The starting design was a 78-residue helical minibinder modelled against S-crystallin 3 from the octopus Enteroctopus dofleini.

Target sequence: MPSYTLHYFNHRGRAEICRMLFAAAGVQYNDRRIESSEWNGMRNQMPCNMMPMLELDNRTQIPQSMAMARYLAREFGYHGKSNMEMARVDFISDCFYDIMDDYMRMYQDGNCRMMFQRSRDMNSSSESRMRFQETCRRILPFMERTLDMHSGGSKFFMGDQMTMADMMCYCALENPLMEESSMLSSYPKLMSLRNRVMSHPKMCNYLKKRCRTDF

Starting binder: GDADDARDQLIRGLNILSFLPDKYGIEDADVERLRAIVRRLHESEDAPEKVDRFFIKLSDYLESDDPGKEVKKLYDEF

Predicted complex (target, then binder):
């Protein structure tokens, strides 16, 4: 098994799915949390000038968080056993990624004044917050039905075994739920699933012990 | 209500602060100090108004010619 280094900021963000996969597999890795002052000197050395990045044997570099996650999930057995199972894990994971990506872009790309402003004159949410809300309205009911149809809502998305799809449901919704704790009030099966991930024997110690970060 | 407003402001404020290094080149140490201010203001009387004033001033300083220098003024103002 190669040595692994995960490069990202001191955030959960787009890297947390990889950290959860490492924890679930019990695989050791170098969790490199890069400070912003370091990043300015490192940026041109990274593929696509971006983070996160997964490095194998201090040589091979894989950018793009979901490509990194799929690589680890296949290696550790958290992706699925057949082509069709892998496709299902992928589409569920990508649905939750869309929510997470919209949420992060709301803060990464937003204007500070607009994001914090309470209703003064014109009260509309920023365009990015509206997009995030619309994505949630489309994806969360679809995911609730998907969980209900395939596991009766009482297990994991693929049945008895936890996969990357369940881990994505957990980490993609963490910050949205911190901001809006009632976000899943209409989706009790998704909320129960997140609790099952949190209490899972392969996950619970990591989630209890990990660094608490705002993002 | 007022408690919901204060909690909302805390979460949104901490989210905003988390991206200042990338967006404006604010040093990590300064972000930590700004976090401490926001958390302290959140625990104070009239928290919604105080946190609102903080972010209004922060926003003005971030749009200045030298955001890294200007945001340090918040250390004494709050």
């Amino acid at each position: 098994m190669p040595s692994y280094t995960l490069h990202y900021f001191n955030h959960r963000g787009r890297a947390e799915i990889c950290r959860m996969l490492f924890a679930a597999a019990g695989v050791q890795y170098n969790d490199r949390r890069i400070e912003s002052s370091e990043w300015n000197g490192m940026r041109n050395q990274m593929p696509c000038n971006m983070m996160p990045m997964l490095e194998l044997d201090n040589r091979t570099q894989i950018p793009q968080s979901m490509a990194m996650a799929r690589y680890l999930a296949r290696e550790f057995g958290y992706h699925g056993k057949s082509n069709m199972e892998m496709a299902r894990v992928d589409f569920i994971s990508d649905c939750f990624y869309d929510i997470m990506d919209d949420y992060m872009r709301m803060y990464q790309d937003g204007n500070c004044r607009m994001m914090f402003q309470r209703s003064r004159d014109m009260n509309s949410s920023s365009e990015s917050r509206m997009r995030f809300q619309e994505t949630c309205r489309r994806i969360l009911p679809f995911m609730e039905r998907t969980l209900d149809m395939h596991s009766g809502g009482s297990k994991f998305f693929m049945g008895d075994q936890m996969t990357m799809a369940d881990m994505m449901c957990y980490c993609a919704l963490e910050n949205p739920l911190m901001e809006e704790s009632s976000m899943l009030s209409s989706y009790p099966k998704l909320m129960s699933l997140r609790n099952r991930v949190m209490s899972h024997p392969k996950m619970c110690n990591y989630l209890k012990k990990r660094c608490r970060t705002d993002f | 209500g007022d408690a919901d407003d204060a909690r909302d402001q805390l979460i949104r404020g901490l989210n905003i602060l988390s991206f200042l290094p990338d967006k404006y080149g604010i040093e990590d140490a300064d972000v930590e100090r700004l976090r401490a201010i926001v958390r302290r203001l959140h625990e104070s009387e009239d928290a919604p108004e105080k946190v609102d004033r903080f972010f209004i001033k922060l926003s003005d300083y971030l749009e200045s010619d030298d955001p890294g220098k200007e945001v340090k003024k918040l250390y004494d103002e709050f």

All structures and effects on binding described here came from computational prediction, not from experiments.

The binder's first helix lay across target Y107, F116, M178, E179 and F215. Its second helix reached target S36 and D214, and its third rested against target C112, R113 and F116. This design served as the initial running best.

The first candidate, K23S, was predicted to bind worse. In helix 1, binder K23 had leaned on target Q108 and hydrogen-bonded to the backbone of target G110. Serine, probably too short to span that gap, kept no consistent contact, and binder D28 also lost its hydrogen bonds to target S36.

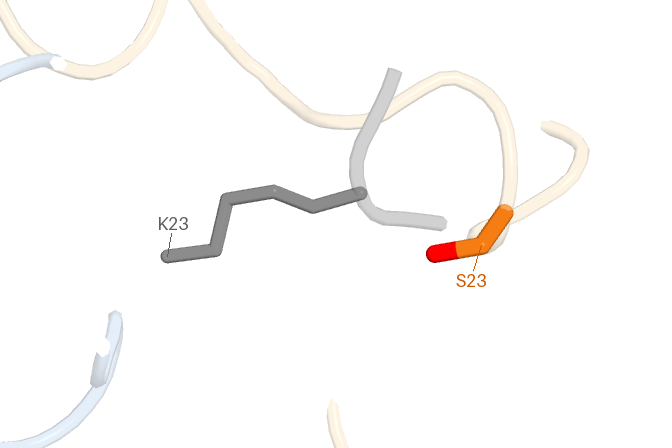
K23S, with the old binder overlaid on the new pose, the old side chain gray and the new one orange; target residues, blue in close-ups, are too distant to appear here. Each close-up shows one of several predicted models, with close polar atoms joined by dashes; the discussion ignores those that don't recur across predictions.

I11H/P48D was predicted to diminish binding sharply. Binder I11, in helix 1, had sat against target M178 and E179, whereas binder P48, in helix 3, had no lasting partner. The candidate could not be placed reliably on the target. A polar ring may have suited the methionine less than isoleucine did, but neither replacement was tried alone.

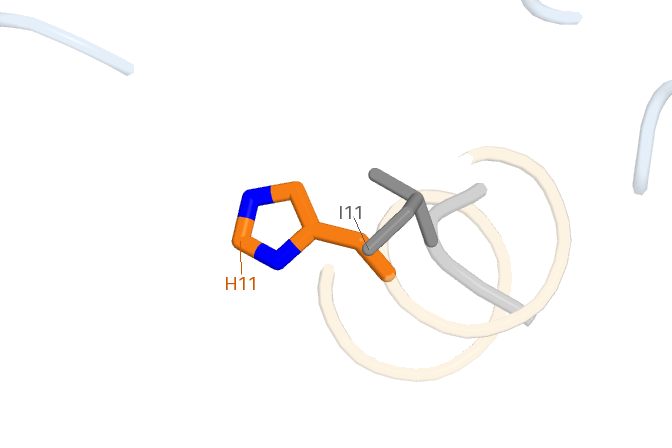
I11H, with the old binder overlaid on the new pose and no target residue near enough to draw.

With Q9V/R35N, the modelled interaction got far weaker. Binder Q9 in helix 1 had touched target F116, and binder R35 in helix 2 had formed a salt bridge with target D214. Neutral asparagine could not supply that charge pairing, but with two replacements and no trustworthy arrangement of the complex, the cause stayed uncertain.

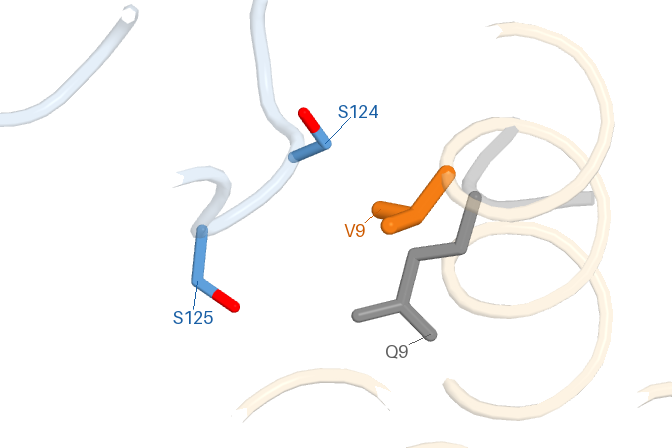
Q9V with target S124 and S125, the old binder overlaid on the new pose.

N15V was predicted to diminish binding. From the middle of helix 1, binder N15 had hydrogen-bonded to target Y103 and Y107 and nestled against target Y107 and F215. Valine retained only the packing against Y107, suggesting that the tyrosine hydroxyls favored a polar partner.

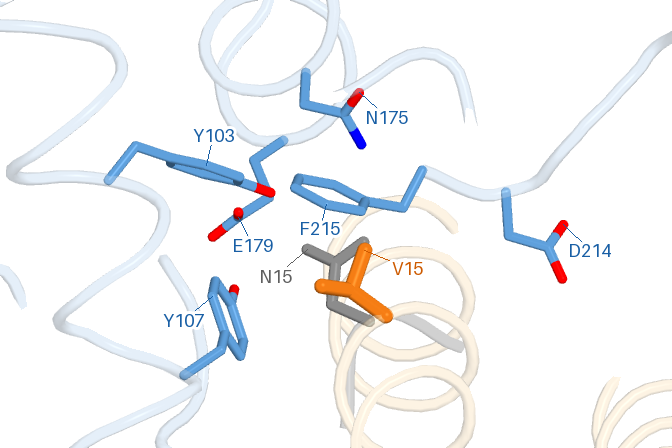
N15V among target Y103, Y107, N175, E179, D214 and F215.

The S59I candidate was predicted to bind far worse. Binder S59, in helix 3, had fitted against target C112 and R113. A larger, branched side chain may have crowded this spot, although the new complex was too uncertain to show it.

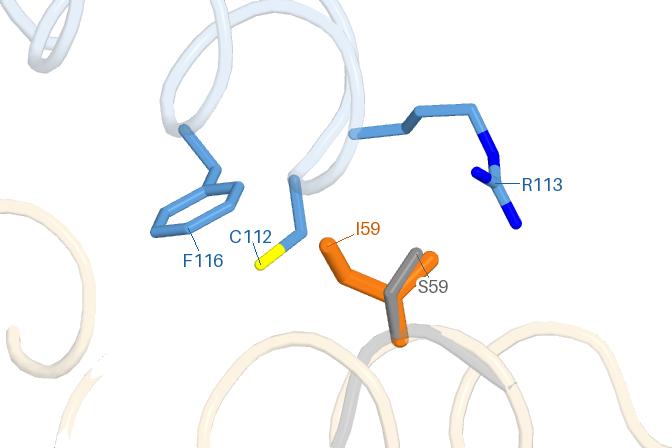
S59I with target C112, R113 and F116, the old binder overlaid on the new pose.

L14M/R35K made the modelled interaction much weaker. Both binder positions had met target D214, L14 by packing from helix 1 and R35 through its salt bridge. No dependable binding mode emerged. Lysine preserved the charge, so arginine's reach and forked tip may have mattered, but the methionine could also have contributed.

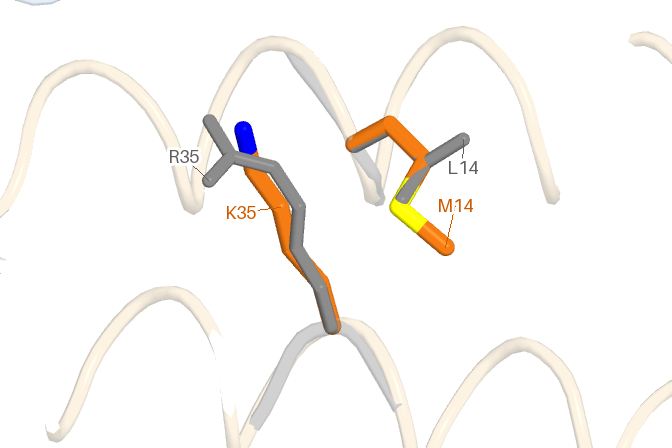
L14M/R35K, with the old binder overlaid on the new pose and no target residue within drawing range.

For V51L, the prediction was far worse binding. Binder V51 in helix 3 had rested on target F116, and with leucine the binder's placement became unreliable. The longer, differently branched side chain perhaps disturbed a close fit, but the contacts did not explain so large an effect.

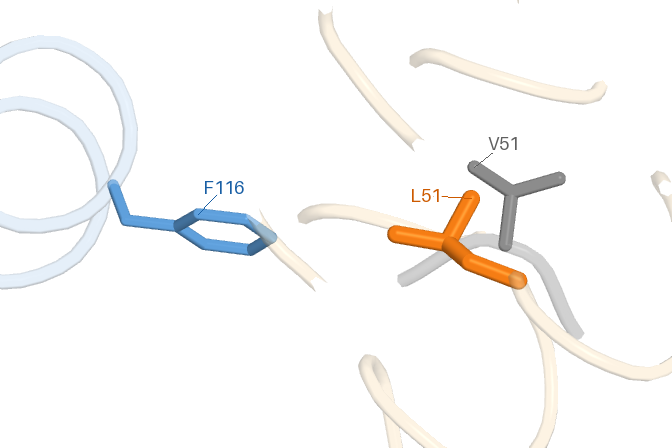
V51L beside target F116.

Q9E weakened the modelled interaction. Glutamate traded the contact with target F116 for a salt bridge to target R118. Binder R12 gained contacts too, but binder I16 came away from target Y107 and F116, and binder R7 lost its hydrogen bond to the backbone of target M178. The new charge pair apparently did not repay those losses.

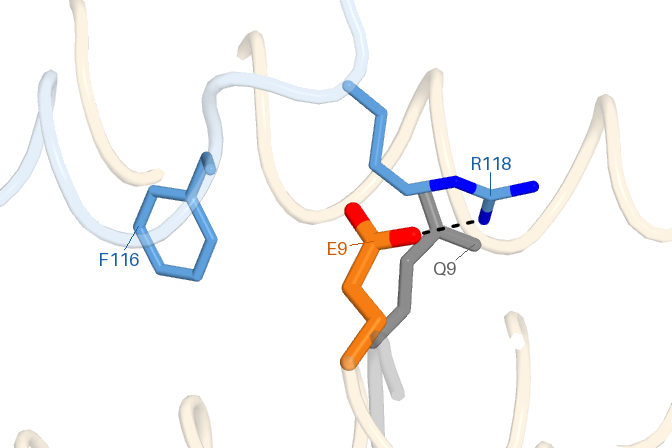
Q9E with target F116 and R118.

On its own, L14M was predicted to bind worse. Methionine lay against target D214 just as leucine had, and the contacts offered no clear reason for the decline. The loss was smaller than with L14M/R35K, implying that R35K had added to the damage in that pair.

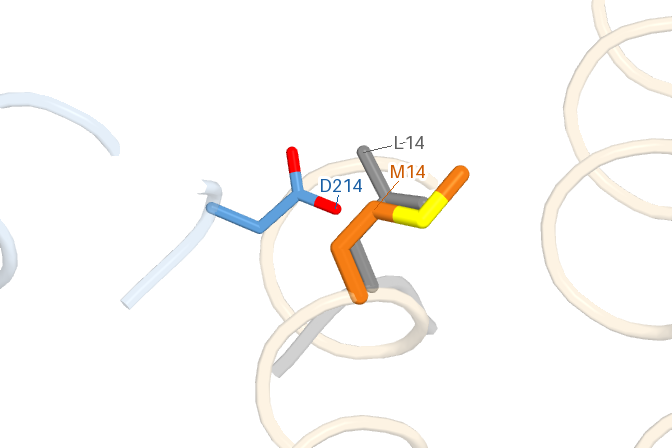
L14M next to target D214.

I16F left predicted binding about the same. In helix 1, phenylalanine kept isoleucine's contacts with target M115 and F116 and exchanged target Y107 for C112. Binder R12 gained a hydrogen bond to the backbone of target S119 but lost its salt bridge to target E179. Gains and losses seemed to cancel, and the starting design remained the running best.

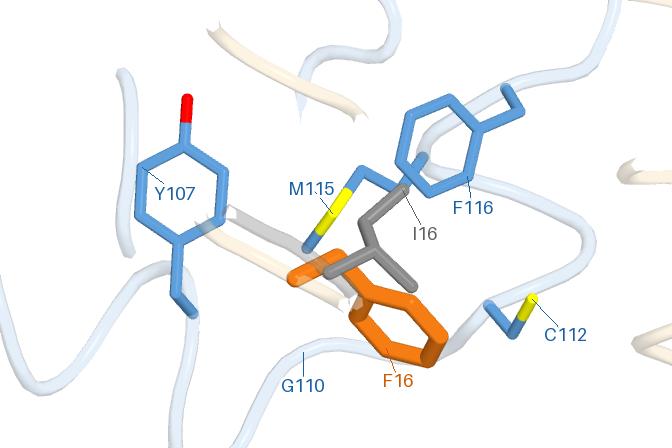
I16F among target Y107, G110, C112, M115 and F116.

D8R/D22E was predicted to boost binding and became the running best. The two helix 1 aspartates had only grazed the target, D8 at target E179 and D22 at target W39. Binder R8 now lay along target E179 and formed a salt bridge with target E180, putting a positive charge beside an acidic patch. The longer binder E22 reached target F9 and hydrogen-bonded to target Q108. Either replacement, or both, could have produced the gain.

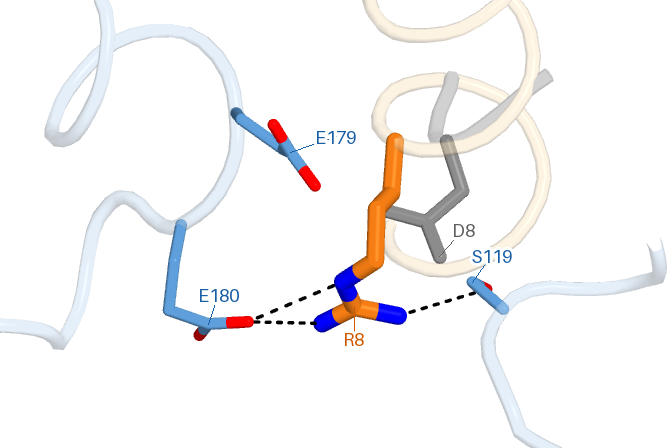
D8R with target S119, E179 and E180.

On that background, R7E/E27T was predicted to bind worse and was not kept. Binder R7 in helix 1 had hydrogen-bonded to target S181 and the backbone of target M178, while binder E27, in a loop, had just brushed target S36. Neither new residue held a contact. Glutamate could not donate arginine's hydrogen bonds and may have been repelled by the acidic patch, though its effect was not isolated.

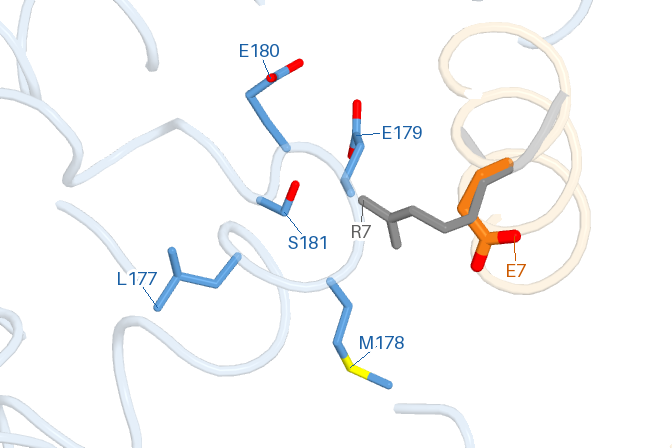
R7E with target L177, M178, E179, E180 and S181.

With I56D, the modelled interaction got stronger, and the replacement was carried forward. Binder I56 in helix 3 had no persistent target contact, and aspartate only skimmed target R113. A negative charge near that arginine may have helped, but direct contacts explained little.

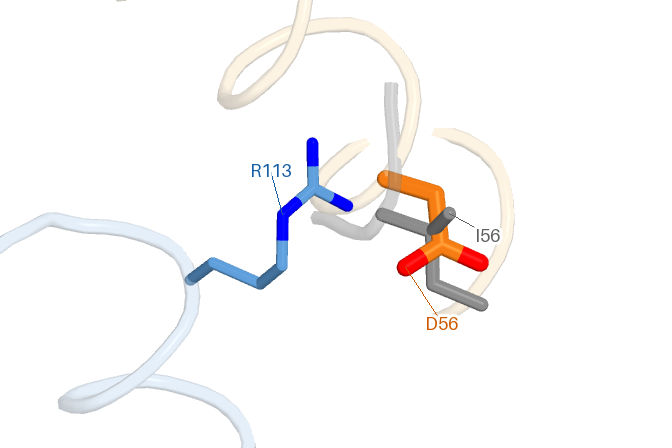
I56D and target R113.

D28N was predicted to bind better and joined the running best. In helix 2, binder D28 had hydrogen-bonded to the backbone of target S36 while sitting close to the like charge of target E35. Asparagine hydrogen-bonded to E35 instead, plausibly turning a repulsion into an attraction with little change in size. Elsewhere, binder E63 lost its salt bridge to target R113.

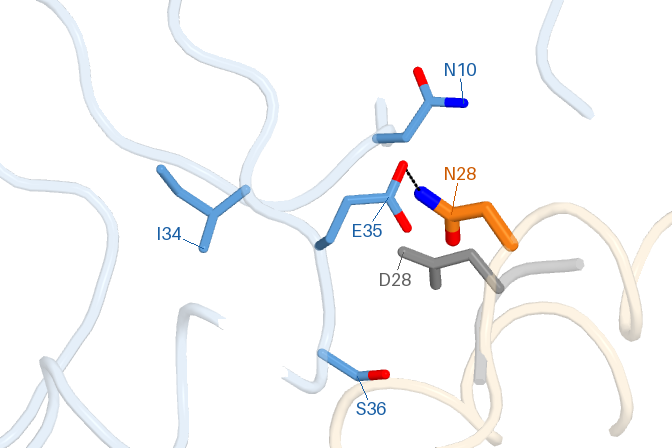
D28N with target N10, I34, E35 and S36.

D5E/I16F was predicted to boost binding slightly, and both replacements were kept. Early in helix 1, binder D5 had touched target M122, whereas glutamate found no regular partner. Binder F16 again met target C112, M115 and F116, and new hydrogen bonds included one from binder N15 to target N175. Since I16F alone had made little difference earlier, the small gain could have reflected D5E, the changed background or their combination.

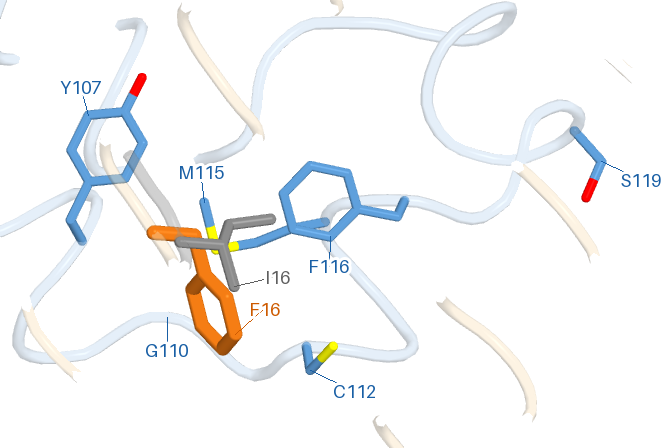
I16F among target Y107, G110, C112, M115, F116 and S119.

E63N made the modelled interaction slightly weaker and was dropped. In the running best, binder E63 in helix 3 had regained its salt bridge with target R113, which the shorter, neutral asparagine scarcely reached. Binder L62 also left target C112, while a new salt bridge from binder E49 to target R118 may have softened the loss.

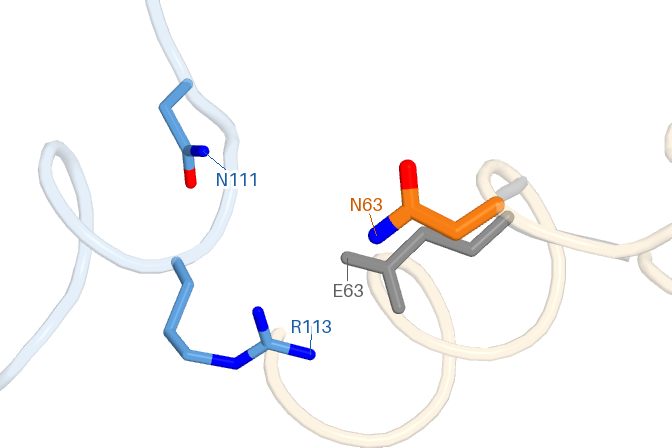
E63N with target N111 and R113.

The best design overall carried D5E/D8R/I16F/D22E/D28N/I56D. It had a confidently modelled interface and was predicted to bind far better than the starting design.

Final binder: GDADEARRQLIRGLNFLSFLPEKYGIENADVERLRAIVRRLHESEDAPEKVDRFFDKLSDYLESDDPGKEVKKLYDEF

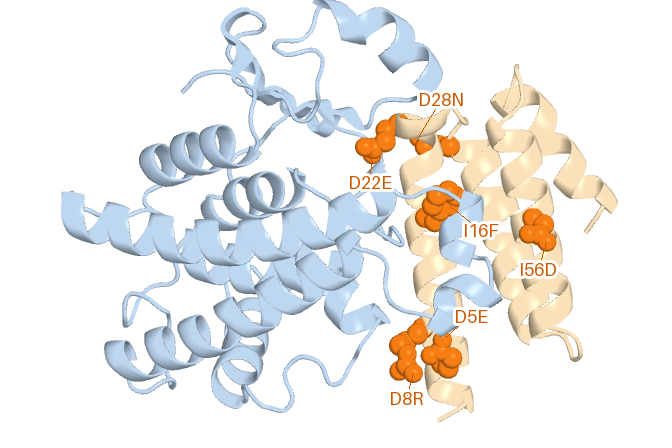
The final complex, with the target pale blue, the binder pale orange and side chains that differ from the start as orange spheres.

Taken together, the predictions favored a binder with nonpolar side chains at 11, 16 and 19 against target M178, F116 and Y107, with either isoleucine or phenylalanine at 16. They also favored a hydrogen-bonding amide at binder 15 for the target's tyrosines, leucine over methionine at 14, and a long donor such as lysine at 23.

Around that center, the preferred designs complemented the target's charges. They placed binder arginines at 7 and 8 near target E179 and E180, arginines at 35 and 39 by target D214, and acids at 56, 60 and 63 near target R113. Binder 28 did better as a neutral amide facing target E35, while glutamate at binder 22, like arginine at 8, was supported only as part of a pair. The predictions argued against putting acids beside the target's acids, stripping hydrogen-bonding groups from binder 15 or 23, and adding bulk at binder 51 or 59.